Fitting a minibinder to a YCII-related protein

A protein surface that mixes aromatic rings, polar side chains and exposed backbone poses an awkward chemical problem. A binder has to cover the greasy parts while offering partners to any polar groups it takes away from water. Our target, a YCII-related domain-containing protein from Actinomycetota, presents such a surface across helices, a strand and adjoining loops.

The target sequence: MPQAGKSHLVIMFTVGPDDVAEGDRIFASHGEFMKGHPREGDVALLGYSVSKGPELSNPMDANSEPTGNTTFVVDEYYESPAGITRHWQDTTENWPEMSSSAPAWFAKATIVTLHNGTVVQAL

The starting minibinder, 92 residues long: LIFQKLKKMNYDEFKKYIEEQSKEILEKGKGNPRLIASKFIYLGMVAVMYIFIALKAGKFDKEEAYDVAEVLKKFAGDYVNLDWVLEIIEQI

Here is the predicted structure of the unmutated complex.
Amino acid sequence: MPQAGKSHLVIMFTVGPDDVAEGDRIFASHGEFMKGHPREGDVALLGYSVSKGPELSNPMDANSEPTGNTTFVVDEYYESPAGITRHWQDTTENWPEMSSSAPAWFAKATIVTLHNGTVVQAL
Amino acid sequence: LIFQKLKKMNYDEFKKYIEEQSKEILEKGKGNPRLIASKFIYLGMVAVMYIFIALKAGKFDKEEAYDVAEVLKKFAGDYVNLDWVLEIIEQI
């Protein structure tokens, strides 16, 4: 679980309606791949989730019109920044989608990241 | 497919690829700074993953990895902060 001082990688992918099903498939594969990440030591994965929801025309209003796009949010918590480095090494070497369809899907997305986050508040 | 092509590149070819992709992002995204930022995040991800492959294969060293990352950061300019690319290279 997140604790103050731990590392946080967030990547948000927003795609149009024609690309949602492929996103679902890619992140199901990503979830299986992430099971191989160490859970102890300085590279440890402390928490992982991929969340999905509609993009809203007014993000401050839960009742605003959907834009028609879908956002996937990848949240990864690590013991230290070394965990983020290990993640990219493992993605490169061990996640087959990275050598096939994932890069093309990423290229279609609007991407925002918090790459070197440090947890400053946690409950 | 893209990583299959990248895996065959030496340092000079990869640096040229990054320069060409960066120029294309800026040209095609002209007038749309959020699109430019998004495309540079994507290119940063591609660069990090190829740098891991290339360093492990001995195709170039850390100084060359830093050099390419600095080129990418220069093109990204004020559109998006790509310091995390260099920070990852530091830890390899």

All structures and binding effects here are computed, with none measured in the lab.

The binder's third helix lies across target W88, F106 and the strand around I111. Its fifth helix reaches target T85, H115 and N116, and its first meets target M98 and P103. Each round makes one or two changes to the incumbent, the best design so far. Changes always name binder residues.

Round 1 tries Y42H/I92M. Binder Y42, in the third helix, hydrogen-bonds to the backbone of target P103 and rests against F106, A107 and I111, while the binder's terminal I92 only grazes target T85. On a quick computational pass, the pair seems to hurt binding. H42 keeps only target A107, and M92 brushes target T85 and Q89. The smaller ring probably covers this patch less well, though the two effects are not separated here.

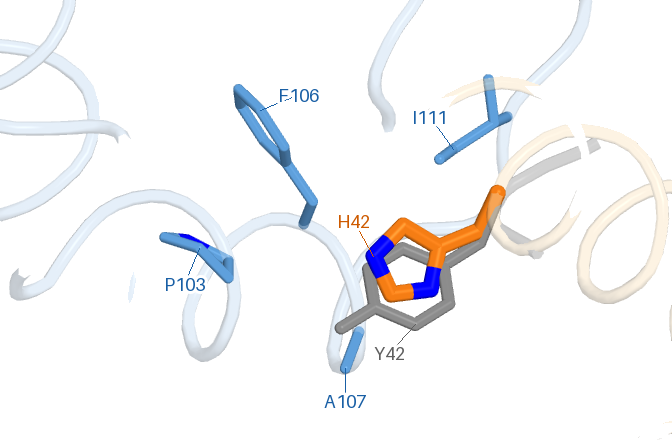
Y42H, with the old side chain in gray, the new one in orange, and target P103, F106, A107 and I111 in blue. The close-ups each come from a single predicted structure, whose polar contacts are dashed; only those that persist from model to model count as bonds in the text.

Round 2 makes Y42T/I92L, replacing the same tyrosine beside target F106 and the same isoleucine near target T85. The model estimates that binding is greatly diminished. T42 hardly reaches the tyrosine's former partners, although L92 settles against target Q89. Binder M49 and F52 also lose target W88, and binder I41 loses target V112, suggesting a disturbance along much of the third helix.

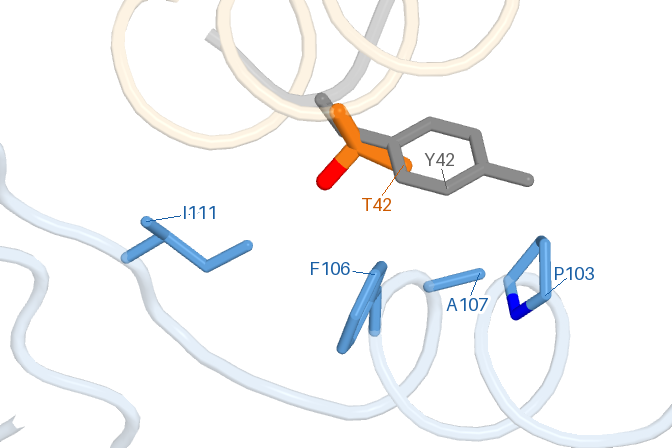
Y42T beside target P103, F106, A107 and I111.

Round 3 tests Y42H alone, again removing the tyrosine that spans target P103, F106, A107 and I111. Following this change, the complex shows impaired predicted binding. Histidine touches target F106 and A107 but misses I111 and the backbone hydrogen bond. This change is enough to do harm by itself, plausibly because histidine is shorter and more polar than tyrosine.

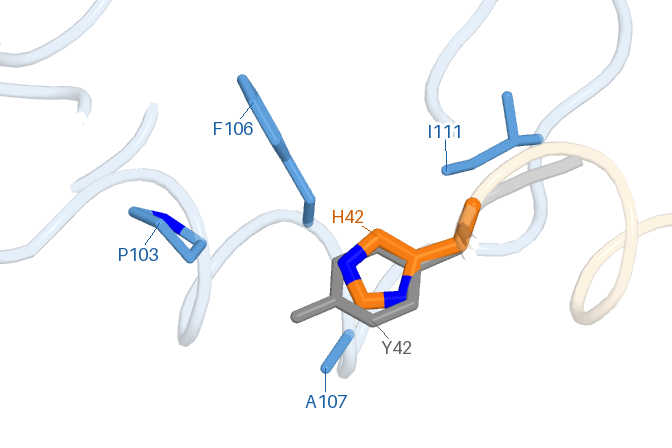
Y42H with target P103, F106, A107 and I111.

Round 4 combines M45L/W84Q. Binder M45, in the third helix, lies against target W88 and F106, and binder W84, in the fifth, leans on target H115. In this variant, the modelled association is far weaker than in the incumbent. L45 retains target W88 but loses F106, while Q84 touches target H115 and N116. Binder I41 and V48 lose contacts too. Branched leucine may lack methionine's reach, and glutamine lacks tryptophan's broad face, so either could be responsible.

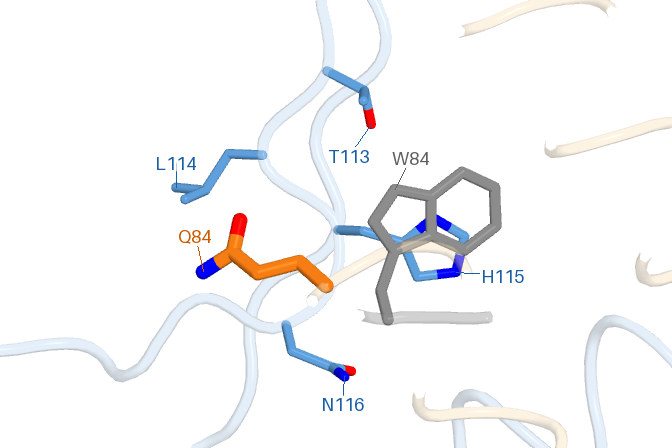
W84Q near target T113, L114, H115 and N116.

Round 5 moves to the fourth helix with Y66L, where the tyrosine has no lasting contact with the target. Predicted target engagement improves, and Y66L joins the incumbent. The leucine makes no lasting contact either, so the contacts do not explain the gain.

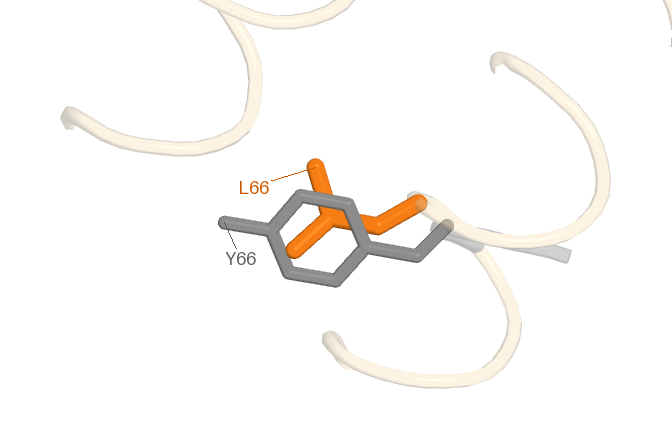
Y66L, with no target residue near enough to draw.

Round 6 tries E87Q in the fifth helix, where the glutamate hydrogen-bonds to target N116. At first look, the prediction is that this helps binding, and the change is carried forward. Glutamine keeps a hydrogen bond to the same partner. Removing the charge may make the side chain cheaper to pull out of water, but the contacts themselves show no difference.

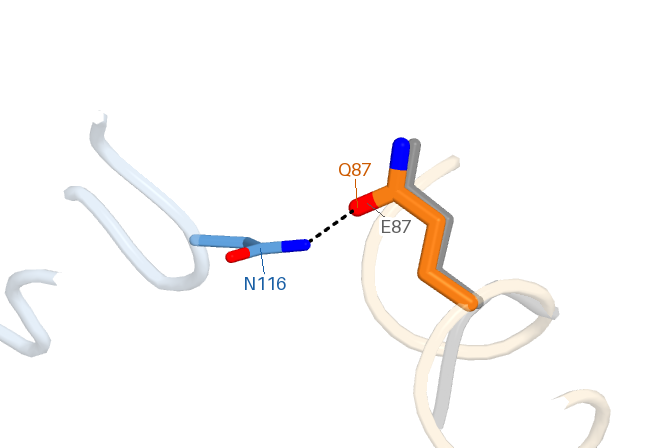
E87Q next to target N116.

Round 7 reverses a charge with K56E. The lysine, in the third helix, forms a salt bridge with target E93. The model estimates essentially no change in binding, and the incumbent stays. E56 now puts a negative charge close to the target's glutamate. That this is tolerated suggests the pairing contributes little, perhaps because water screens it.

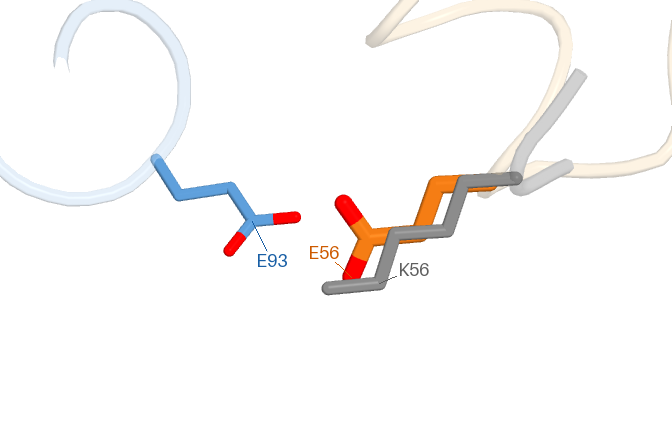
K56E opposite target E93.

Round 8 makes R34K/M49K, both in the third helix. Binder R34 has no regular partner on the target, while M49 sits against target W88 and M98. With these changes, the complex shows poorer predicted binding. K34 skims target T110, and K49 gives up target W88, touching T92 and M98 and hydrogen-bonding to S99. A charge in these greasy surroundings is the likelier culprit, although it is not tested alone.

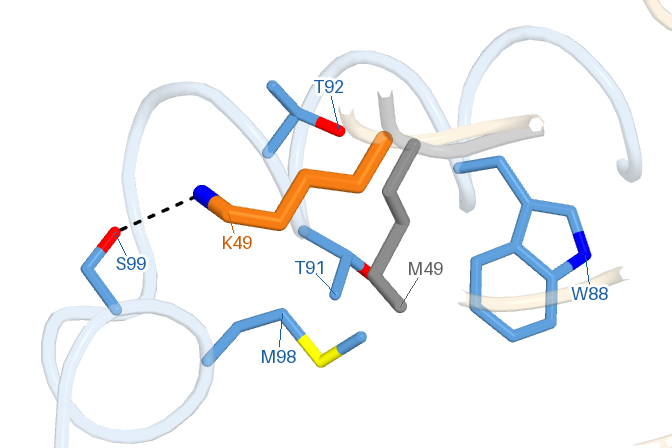
M49K among target W88, T91, T92, M98 and S99.

Round 9 alters the fifth helix with W84Y/Q91T. Binder W84 rests on target H115, and Q91 on target T85. This variant is expected to hold the target far more weakly than the incumbent does. Y84 still meets target H115, and T91 hydrogen-bonds to target T85. Elsewhere, binder Y42 loses its bond to target P103, and binder I88 loses both target I84 and a backbone bond to target T85. The two smaller side chains may seat the helix differently.

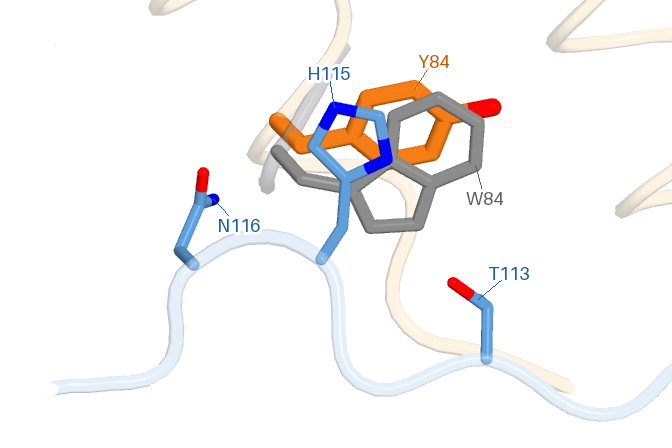
W84Y near target T113, H115 and N116.

Round 10 uses Q87N to shorten the amide that hydrogen-bonds to target N116. Computed engagement is comparable to the incumbent's, so glutamine stays. Asparagine only brushes target T85 and N116, which suggests that this hydrogen bond is worth little.

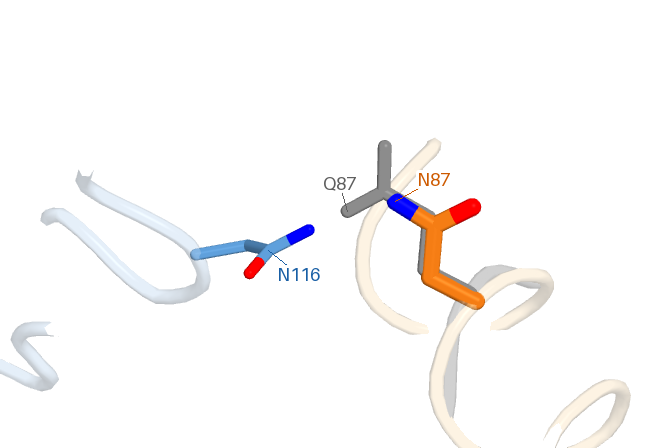
Q87N next to target N116.

Round 11 tries M45S. In the incumbent, this methionine nestles among three target aromatics, F13, W88 and F106. A pass through the model suggests that the change hurts binding badly. Serine reaches only target W88, and binder Y42 and I88 lose their hydrogen bonds to the target. A few contacts appear elsewhere, but a small polar side chain probably leaves a hydrophobic hollow unfilled.

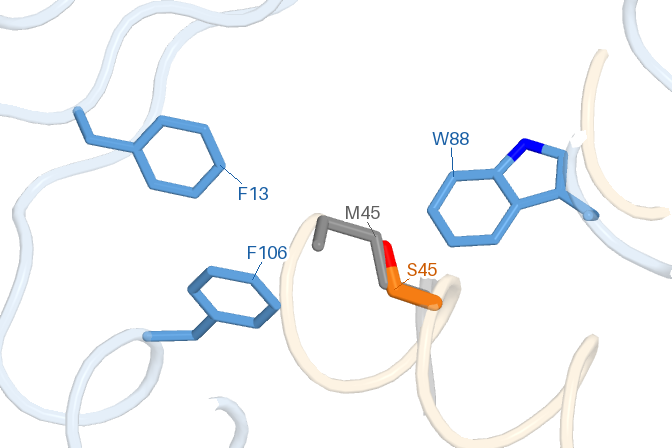
M45S among target F13, W88 and F106.

Round 12 makes L1E at the binder's N-terminus, where the leucine lies against target S100. By the model's estimate, binding is about unchanged, and the change is not kept. Glutamate finds no consistent partner, so the leucine's contact appears dispensable.

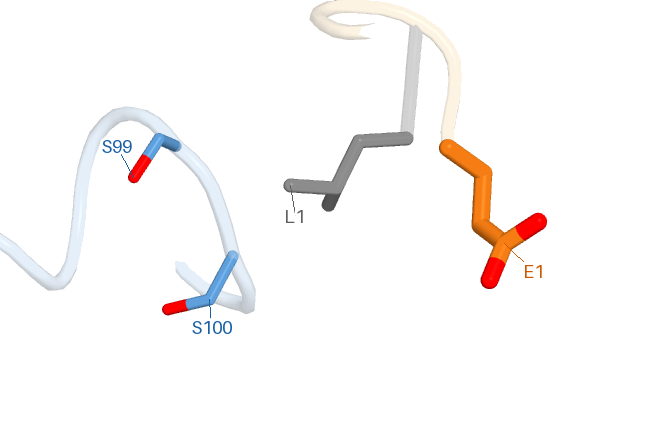
L1E near target S99 and S100.

Round 13 pairs F3Y/Q87E. Binder F3, in the first helix, only grazes target M98 at this stage, and Q87 hydrogen-bonds to target N116. Following these changes, the complex shows improved predicted binding, and both are carried forward. Y3 rests against target S99, while the restored E87 keeps the bond to target N116. Since glutamine was preferred earlier, the tyrosine is the likelier source of the gain, its hydroxyl perhaps suiting this polar rim.

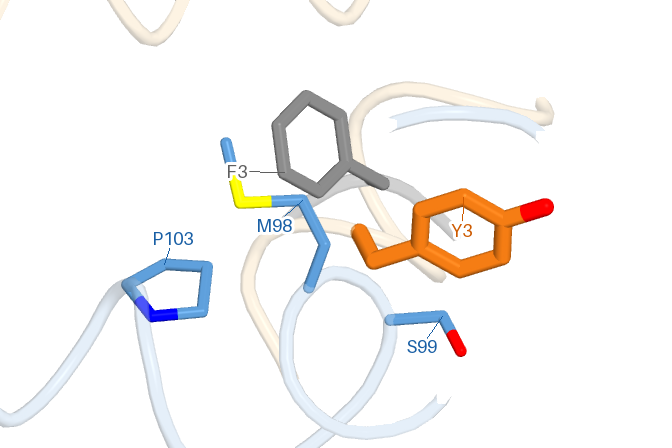
F3Y beside target M98, S99 and P103.

Round 14 changes two loop residues with L1S/N81S. Binder L1 now makes only glancing contact with target S100, and N81 has no persistent contact. In this variant, the modelled association is stronger, and it becomes the incumbent. S1 lightly touches target S99 and S100, and S81 gains no partner, leaving the improvement unexplained. Binder Y42 even loses its hydrogen bond to target P103, hinting that its ring matters more than that bond.

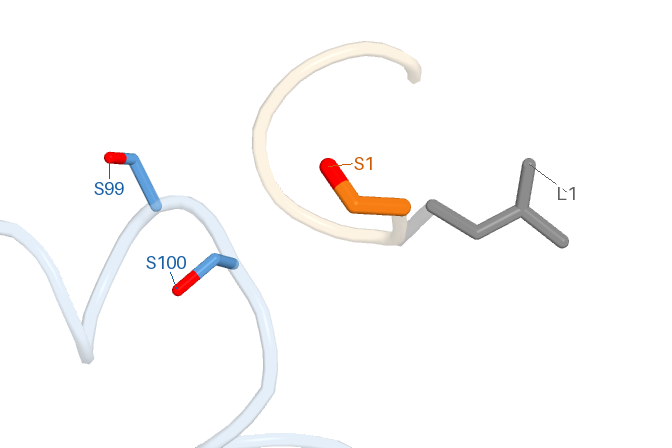
L1S near target S99 and S100.

Round 15 tests F52L in the third helix, where the phenylalanine covers target W88, Q89 and T92. Predicted engagement is reduced relative to the incumbent. Leucine keeps the first two partners but loses target T92, as does binder Y3. Binder K56 regains its salt bridge without making up the difference. The wider aromatic ring probably spans this target helix better.

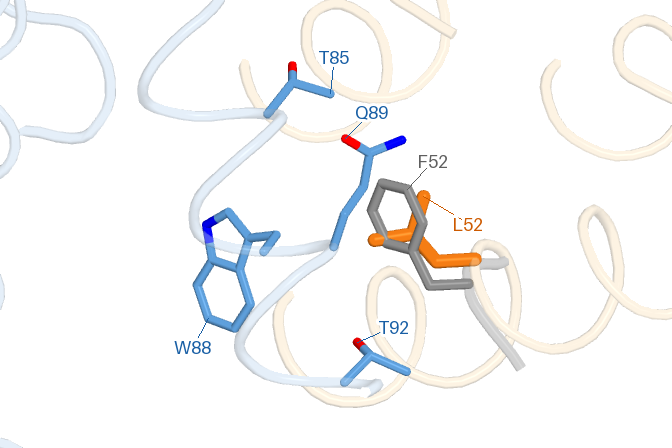
F52L against target T85, W88, Q89 and T92.

Round 16 removes a single hydroxyl with Y3F. In the incumbent, the tyrosine hydrogen-bonds to the backbone of target T92 and presses against T92 and S99. On a quick computed comparison, this seems to hurt binding. Phenylalanine trades those contacts for target M98, and several third-helix contacts shift. This isolates the hydroxyl's value and supports the reading of round 13.

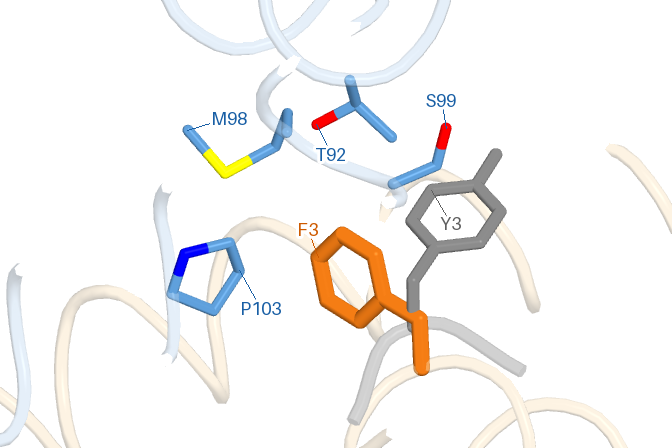
Y3F beside target T92, M98, S99 and P103.

Round 17 tries Y3R, replacing the same tyrosine at target T92 and S99. The model estimates diminished binding. Arginine preserves the backbone hydrogen bond and the contact with target S99, but no longer sits snugly against T92. A donor alone is apparently not enough, and the ring's shape or its lack of charge may also count.

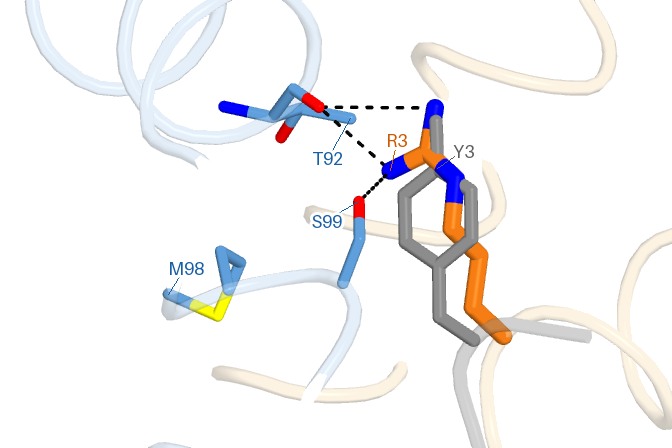
Y3R beside target T92, M98 and S99.

Round 18 makes K56H, where the lysine currently rests against target E93. After this change, the complex shows much the same predicted binding, and the incumbent stands. Histidine keeps that contact. Binder I88 gains contacts with target I84 and T85 while binder Y3 loses target T92, shifts that may offset each other.

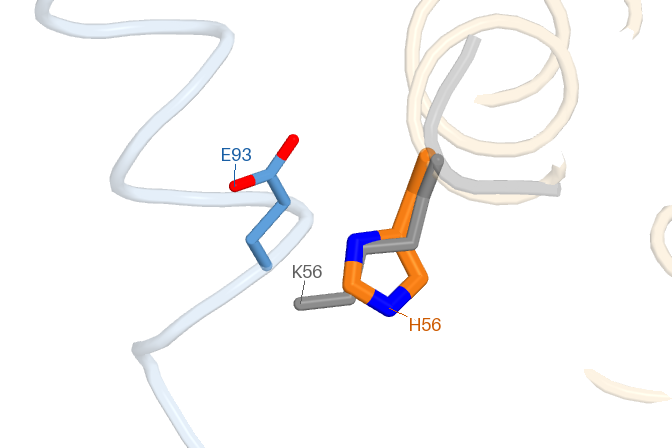
K56H opposite target E93.

The best design overall is the one from round 14, carrying L1S/F3Y/Y66L/N81S, with position 87 back at its original glutamate. It is predicted to bind far better than the starting design, and its interface is modelled with confidence.

Its sequence: SIYQKLKKMNYDEFKKYIEEQSKEILEKGKGNPRLIASKFIYLGMVAVMYIFIALKAGKFDKEEALDVAEVLKKFAGDYVSLDWVLEIIEQI

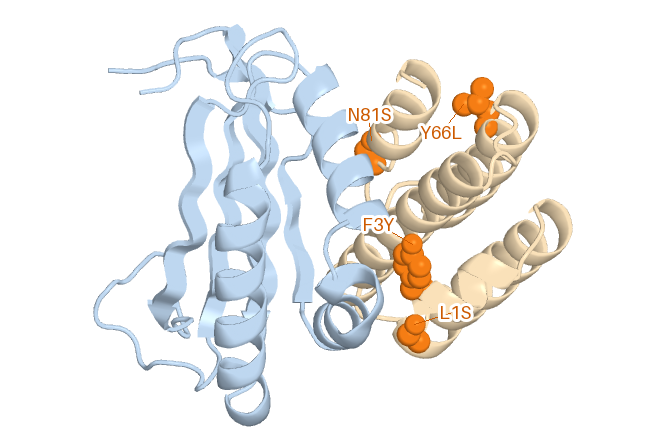
The whole final complex, with the target in pale blue, the binder in pale orange and side chains that differ from the start as orange spheres.

The predictions favor a binder whose third helix brings large, uncharged side chains to the target's aromatic center: Y42 against target F106 and A107, M45 against target W88 and F106, and F52 across target W88, Q89 and T92. Shrinking any of these alone lowers predicted binding. Binder M49, W84 and Q91 also look worth keeping, although that evidence comes only from paired changes. Binder S38, K39 and I41 hold the target's strand and neighboring backbone, and binder V48 and I88 flank target W88, but none of these is tested.

At the rim, the predictions favor tyrosine at binder position 3, where it offers both a ring and a hydrogen bond to the backbone of target T92. Binder positions 1, 56 and 87 accept more variety, and Y66L and the L1S/N81S pair help for reasons the contacts do not reveal. What the predictions discourage is putting short, polar or charged side chains into the hydrophobic middle of the interface, even when the swap brings a new hydrogen bond.